Scientist: The target is the Na+-translocating membrane potential-generating system MpsC domain-containing protein, from Bacteria candidate phyla: MMTKGQAEAKIGEIFVKYEKRDTGLGAAEVKAYFIKDAVYVRMKGVLTHQEKTLSETKDGRFEIKILRAKQLDISRGALVKEIEEALKAKVMSVHTDISGNTGDRVFVLVMDKIIDTGF

The starting nanobody, numbered sequentially, is: QVQLQESGGGSVQAGGSLRLSCVASGSLSSLLDVDWYRQAPGKQRELVAGINSFGGTTYGDFVKGRFTISRDNAKNTVYLQMDSLKPEDTAVYYCAAYKLSPSRTIKLYWGHGTQVTVSS

Computed backbone of the complex, before any changes:
């Protein structure tokens, strides 16, 4: 049986894995939080060099969001499966966004039950 | 807070081999993923290979089976065996490792880099 902190760290590791797979780079920082029925993941330092160049304009920042959405469509099933196996819970919805201005990416995964207790 | 020291770089002819080592301060078993990246002049840094705490490995597409990452927790060392080297592999190679901080943030730490030069 894992502690809450150990489970949160395991979720962070899963997101490190998928960020590296999607971009060929690792995020500089990742932290996961369990909040009732949700997983919140904050990722810092996620922009590739090409994305840093694109982020200089509003149109470029929009293109970054499109690219990351397409990458997630490819990896969503595997990412969700690993999260569900780690938490023994179902993912009901996935919400995510990336800031070209800051290089932050956030996820919120809504689960089918309360996950921040029972540890 | 984590110090990483690369070694094993140098000059080699095309087709040759090198083995890079990355030694971590403290226990390697306290680290999560350990990765090798490389950066050639004028290019962006790119993932070469990674190994997680369970021994799972990843490789950049350009590797095409030529490199092997491994981890020896008893020696506190992660290795990158590089075979069939090409001039295009010339770069500074960096070790990087993820560690869980006391605040439960997973942070990436970098070594100093070791030069690899492959002559045609």
């Amino acid at each position: 049986m894992m502690t809450k902190g150990q489970a949160e760290a395991k979720i962070g590791e899963i997101f490190v894995k998928y960020e590296k797979r999607d971009t060929g780079l690792g995020a500089a920082e990742v932290k996961a939080y369990f909040i009732k029925d949700a997983v919140y993941v904050r990722m810092k330092g996620v922009l590739t060099h090409q994305e840093k160049t694109l982020s200089e304009t509003k149109d470029g920042r929009f293109e970054i969001k499109i690219l990351r959405a397409k990458q997630l469509d490819i990896s969503r099933g595997a990412l969700v499966k690993e999260i569900e196996e780690a938490l023994k819970a179902k993912v009901m919805s996935v919400h995510t966004d990336i800031s070209g201005n800051t290089g932050d990416r956030v996820f919120v995964l809504v689960m089918d039950k309360i996950i921040d207790t029972g540890f | 807070q984590v110090q990483l020291q690369e070694s094993g770089g140098g000059s080699v002819q095309a087709g040759g081999s090198l083995r890079l080592s990355c030694v971590a301060s403290g226990s390697l078993s306290s680290l999560l993923d350990v990765d090798w990246y490389r950066q050639a002049p004028g290019k962006q840094r790119e993932l070469v290979a990674g190994i997680n705490s369970f021994g799972g490995t990843t490789y950049g597409d350009f590797v095409k089976g030529r490199f092997t990452i491994s981890r020896d927790n008893a020696k506190n060392t992660v290795y990158l065996q590089m075979d069939s080297l090409k001039p295009e592999d010339t770069a500074v190679y960096y070790c990087a490792a993820y560690k869980l901080s006391p605040s439960r943030t997973i942070k990436l730490y970098w070594g100093h880099g070791t030069q690899v030069t492959v002559s045609s």

All structures and outcomes here are computed, not measured.

Is binding preserved, improved or reduced following Y98M/L108R in the binder's CDR3?

Colleague: Improved, by prediction, so this becomes the working design. Met98 still touches target Val16 but loses tyrosine's hydrogen bond to the Ala27 backbone. Arg108 keeps leucine's backbone pairing with target Ala28 and adds a hydrogen bond to the Leu25 backbone, which may outweigh that loss.

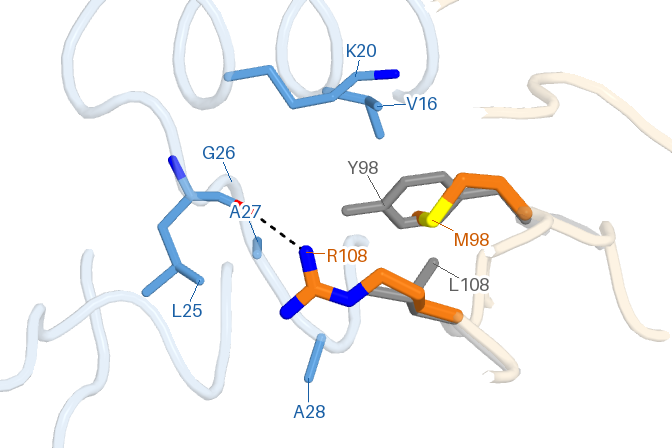
Y98M/L108R near target Val16, Leu25, Ala27 and Ala28, with old side chains gray, new ones orange and target residues blue. Throughout, dashed lines are the polar contacts of just the one model drawn; only those that persist from model to model count as bonds in the text.

Scientist: Should I prioritize T105S/K107P in the same loop?

Colleague: No, predicted binding falls sharply. Ser105 gains a hydrogen bond to target Glu29, but Pro107 gives up lysine's salt bridge to that residue, and binder Ser103 loses its bond to target Lys31. Proline may also distort the loop.

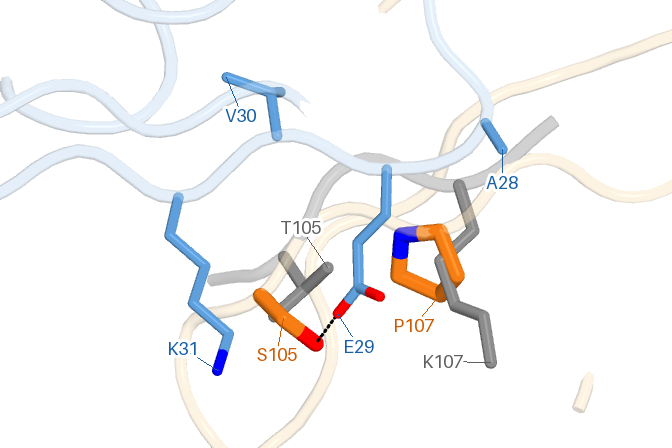
T105S/K107P beside target Ala28, Glu29 and Lys31.

Scientist: Does L100Y/I106R push affinity up or down?

Colleague: Far down, as modelled. Leu100 rests on target Ala9, while Ile106 lies against Gly12, Glu13 and Val16 in the target helix. Larger, more polar replacements may not fit, but neither can be placed reliably.

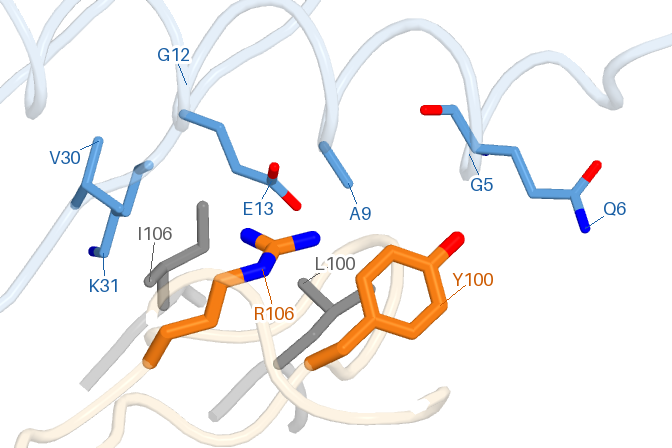
L100Y/I106R with target Ala9, Gly12 and Glu13.

Scientist: What does R104P/T105R do to the strength of the complex?

Colleague: It is predicted to weaken it greatly. Arg104 ordinarily touches target Gly5, and Thr105 touches target Glu29. The new arrangement is too uncertain for contacts to explain the drop.

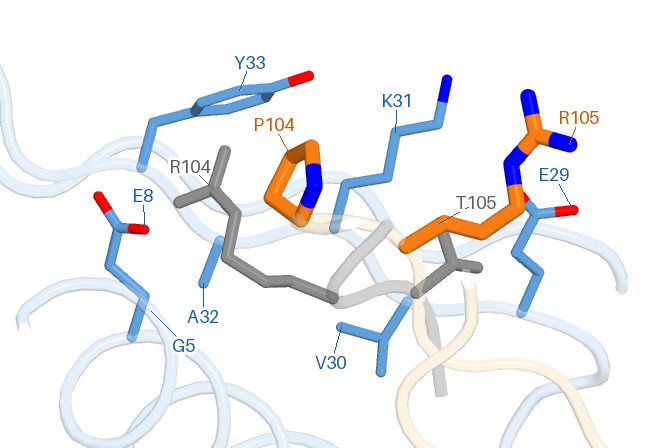
R104P/T105R with target Gly5, Glu29 and Lys31.

Scientist: Is binding preserved, improved or reduced with R104G/R108Q?

Colleague: Much reduced, in the prediction. Gly104 loses the contact with target Gly5. Gln108 still pairs with the target's Ala28 backbone but drops the bond to Leu25, perhaps because it is shorter than arginine. Either swap could be responsible.

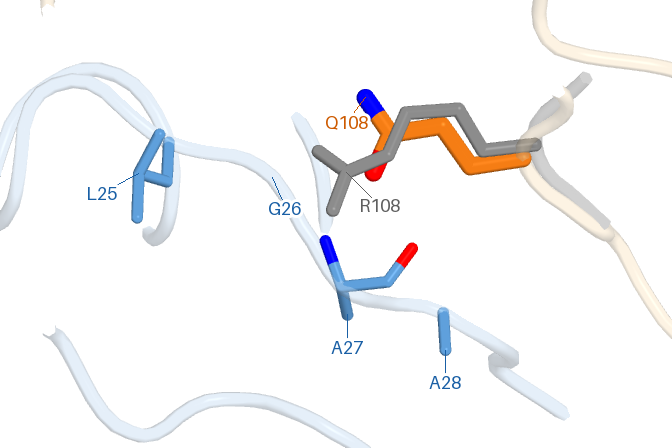
R108Q beside target Leu25 through Ala28.

Scientist: Should F54K/K107R be a priority when choosing binders to make?

Colleague: Yes, predicted binding rises, and both swaps join the working design. Position 54, in CDR2, has no consistent target contact before or after. Arg107 keeps the salt bridge lysine makes with target Glu29, so the contacts don't explain the gain.

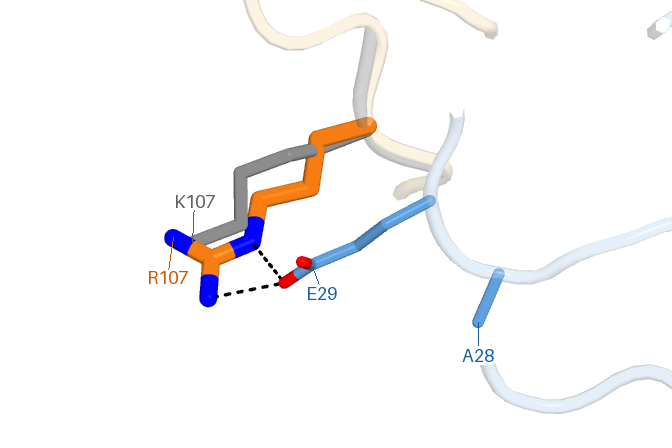
K107R beside target Ala28 and Glu29.

Scientist: I'd welcome your opinion on whether the reversion M98Y moves affinity up or down.

Colleague: Up, by prediction, and the working design takes it. Tyr98 touches target Val16 as methionine does, and its hydroxyl can again bond to the Ala27 backbone. That suggests the first step's gain comes from Arg108, despite the methionine.

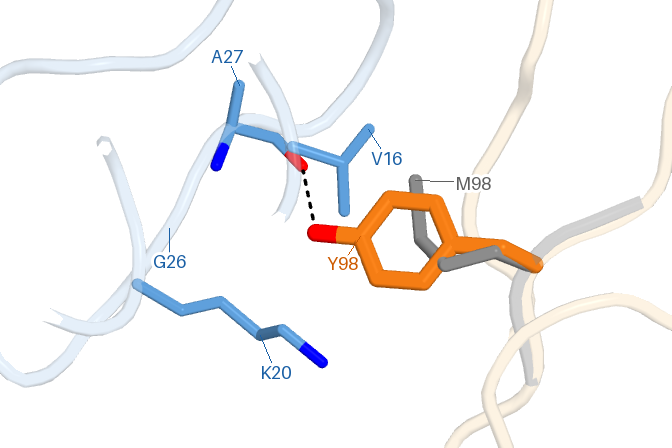
M98Y near target Val16 and Ala27.

Scientist: What does L32F/D35Q, around CDR1, do to the complex?

Colleague: It weakens the modelled complex considerably. Phe32 touches target Glu13 just as leucine does, but neutral Gln35 only grazes target Lys20, where aspartate forms a salt bridge. Losing that charge pair is the likelier cause, though this step doesn't isolate it.

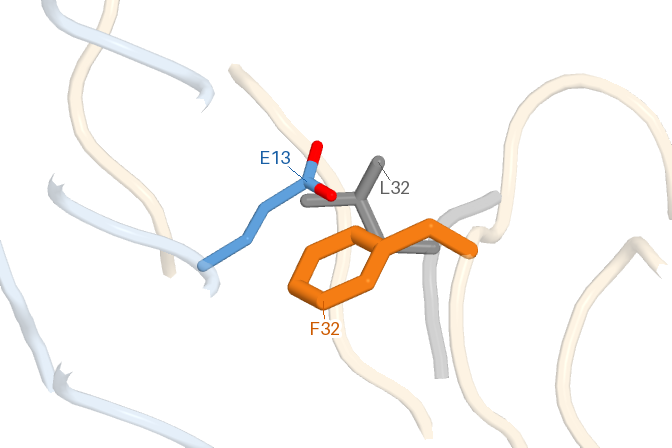
L32F beside target Glu13.

Scientist: Back in CDR3, how does binding fare after Y98S/R108F?

Colleague: Predicted binding is greatly reduced. Little Ser98 loses tyrosine's hold on target Val16 and Ala27. Phe108 spreads over both residues and their neighbors but lacks arginine's hydrogen bonds to target Leu25 and Ala28. Broader nonpolar contact apparently doesn't compensate.

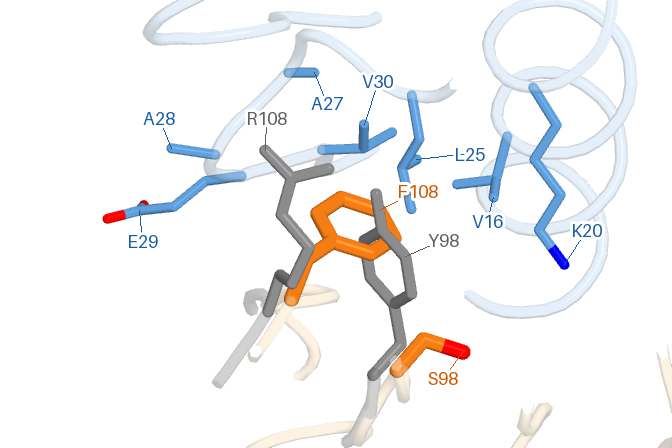
Y98S/R108F near target Val16, Leu25, Ala27 and Ala28.

Scientist: Would you prioritize R107Y/R108H?

Colleague: No, expected binding falls steeply. Tyr107 stays against target Glu29 but cannot form a salt bridge. His108 keeps the pairing with target Ala28 and misses the bond to Leu25. Each swap removes a polar link, so both may contribute.

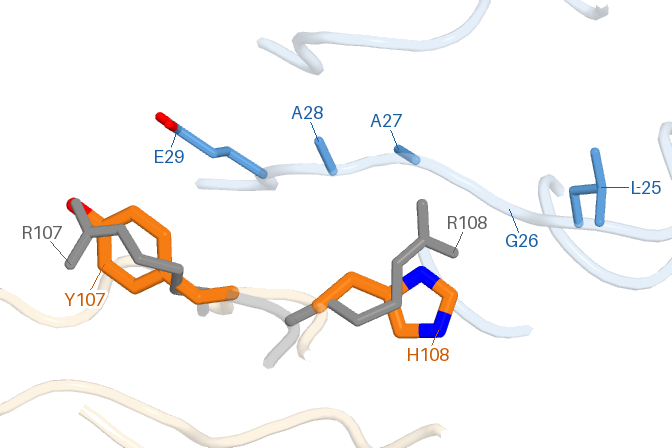
R107Y/R108H beside target Leu25, Ala28 and Glu29.

Scientist: Which way does R104A push affinity?

Colleague: Neither direction, it seems from the prediction, so the working design keeps Arg104. Alanine only brushes target Gly5, where arginine makes fuller contact, suggesting that this contact contributes little.

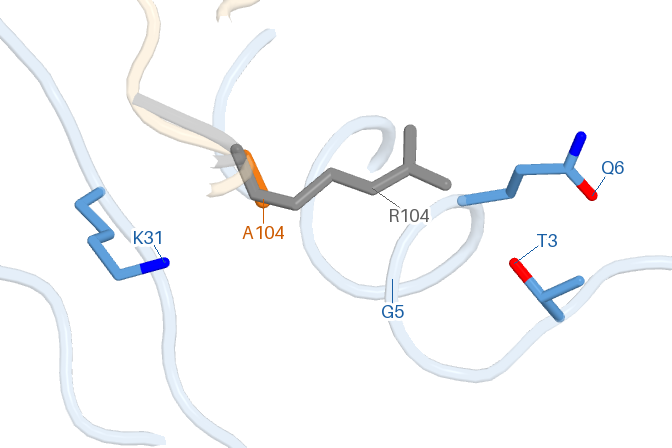
R104A near target Gly5 and Lys31.

Scientist: What does R108V do to the strength of the complex?

Colleague: It weakens it greatly, as computed. Valine retains the backbone pairing and contact with target Ala28, but its side chain cannot bond to the Leu25 backbone. Binder Tyr37 loses its own bond there too. As a lone swap, this is the clearest evidence that arginine's side chain matters, probably for its reach and hydrogen bond donors.

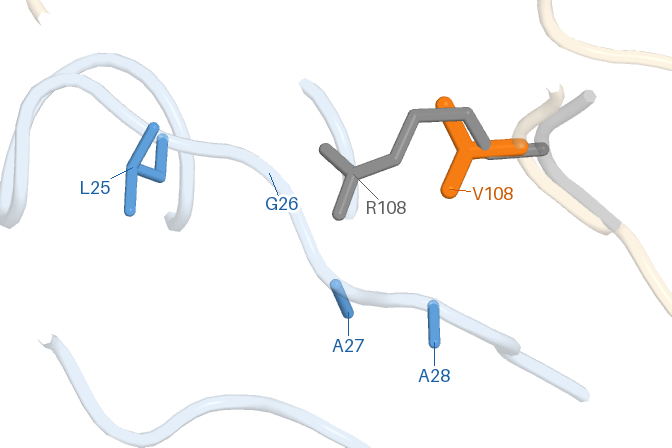
R108V beside target Leu25 through Ala28.

Scientist: Is binding preserved, improved or reduced following Y98V?

Colleague: Sharply reduced, by prediction. Val98 has no lasting contact with the target, whereas tyrosine reaches both Val16 and the Ala27 backbone. Valine is hydrophobic but seems too short to span the gap.

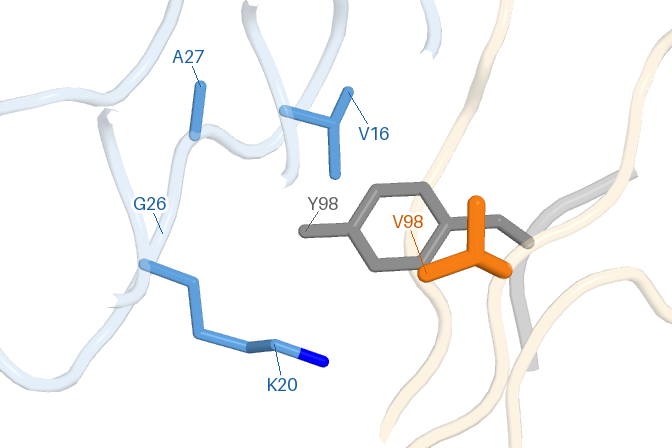
Y98V near target Val16 and Ala27.

Scientist: Should I prioritize L32V in CDR1?

Colleague: There's no particular reason to; predicted binding is about unchanged, and Leu32 stays. Valine touches target Glu13 as leucine does, so a smaller nonpolar side chain appears sufficient here.

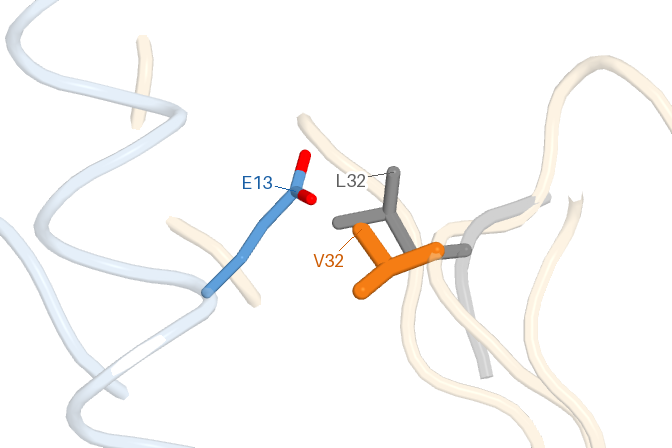
L32V beside target Glu13.

Scientist: Do you expect I106Y/R108Y to send affinity up or down?

Colleague: Far down, as modelled. Tyr106 keeps isoleucine's backbone pairing with target Val30, covers more of the helix and adds a hydrogen bond to the Ala9 backbone. However, Tyr108 loses the bond to target Leu25, and binder framework residue Leu47 comes away from target Gly24. Those losses could mask whatever Tyr106 does alone.

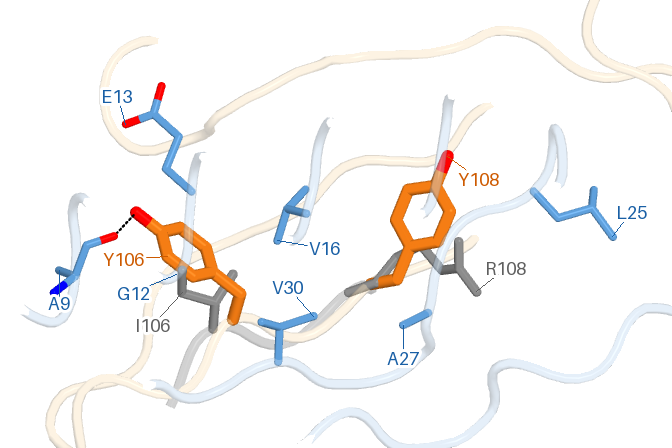
I106Y/R108Y near target Ala9, Gly12, Glu13, Leu25 and Val30.

Scientist: How does Y98H/R108Y affect the strength of the complex?

Colleague: The predicted complex is much weaker. His98 preserves tyrosine's contact with target Val16 and its bond to Ala27. Tyr108 still pairs with target Ala28, but neither it nor binder Tyr37 bonds to target Leu25, and binder Leu47 loses its bond to target Gly24. That points toward position 108 without clearing histidine.

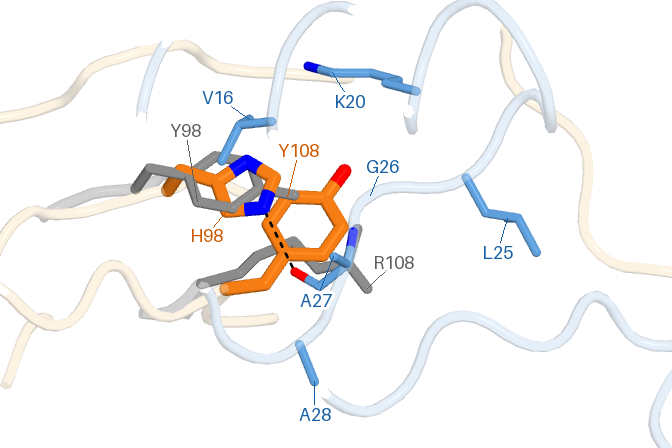
Y98H/R108Y near target Val16, Leu25, Gly26 and Ala27.

Scientist: Which design comes out best overall?

Colleague: The working design carrying F54K/K107R/L108R, with Tyr98 restored. It is predicted to bind far better than the start, and its interface is modelled with confidence: QVQLQESGGGSVQAGGSLRLSCVASGSLSSLLDVDWYRQAPGKQRELVAGINSKGGTTYGDFVKGRFTISRDNAKNTVYLQMDSLKPEDTAVYYCAAYKLSPSRTIRRYWGHGTQVTVSS

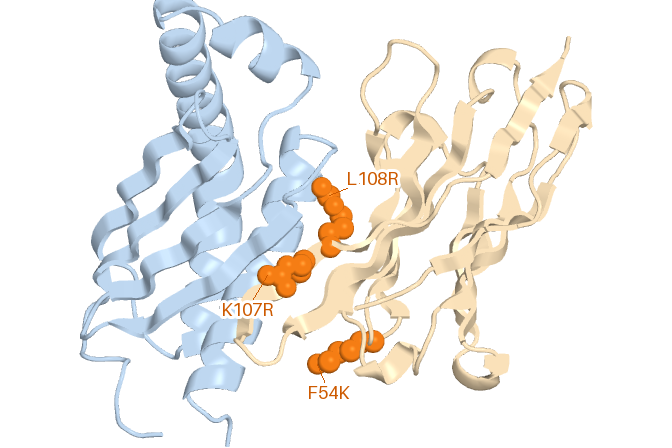
The whole final complex, with the target pale blue, the binder pale orange and the side chains changed by F54K/K107R/L108R as orange spheres.

Scientist: What does this target want from a binder?

Colleague: The predictions favor a CDR3 that pairs its backbone with the target strand at Ala28 and Val30, with side chains adding polar links. That means arginine at 108 to reach the target's Leu25 backbone, tyrosine at 98 to touch target Val16 and bond to Ala27, and a positive charge at 107 facing target Glu29. Arginine there is favored together with binder Lys54, though their separate effects are unknown.

On the less direct evidence of paired swaps, they also favor keeping binder Asp35 opposite target Lys20, and nonpolar Leu100 and Ile106 against the target helix. Binder Tyr37 and Leu47 hold the target loop at Gly24 and Leu25, contacts that many poorer variants disturb. Binder position 32 tolerates valine and 104 tolerates alanine, without gain.

The predictions argue against short side chains at 98, replacing Arg108, removing the salt bridges and, more tentatively, proline at 104 or 107. Extra aromatic contact does not appear to make up for lost hydrogen bonds to the target's backbone.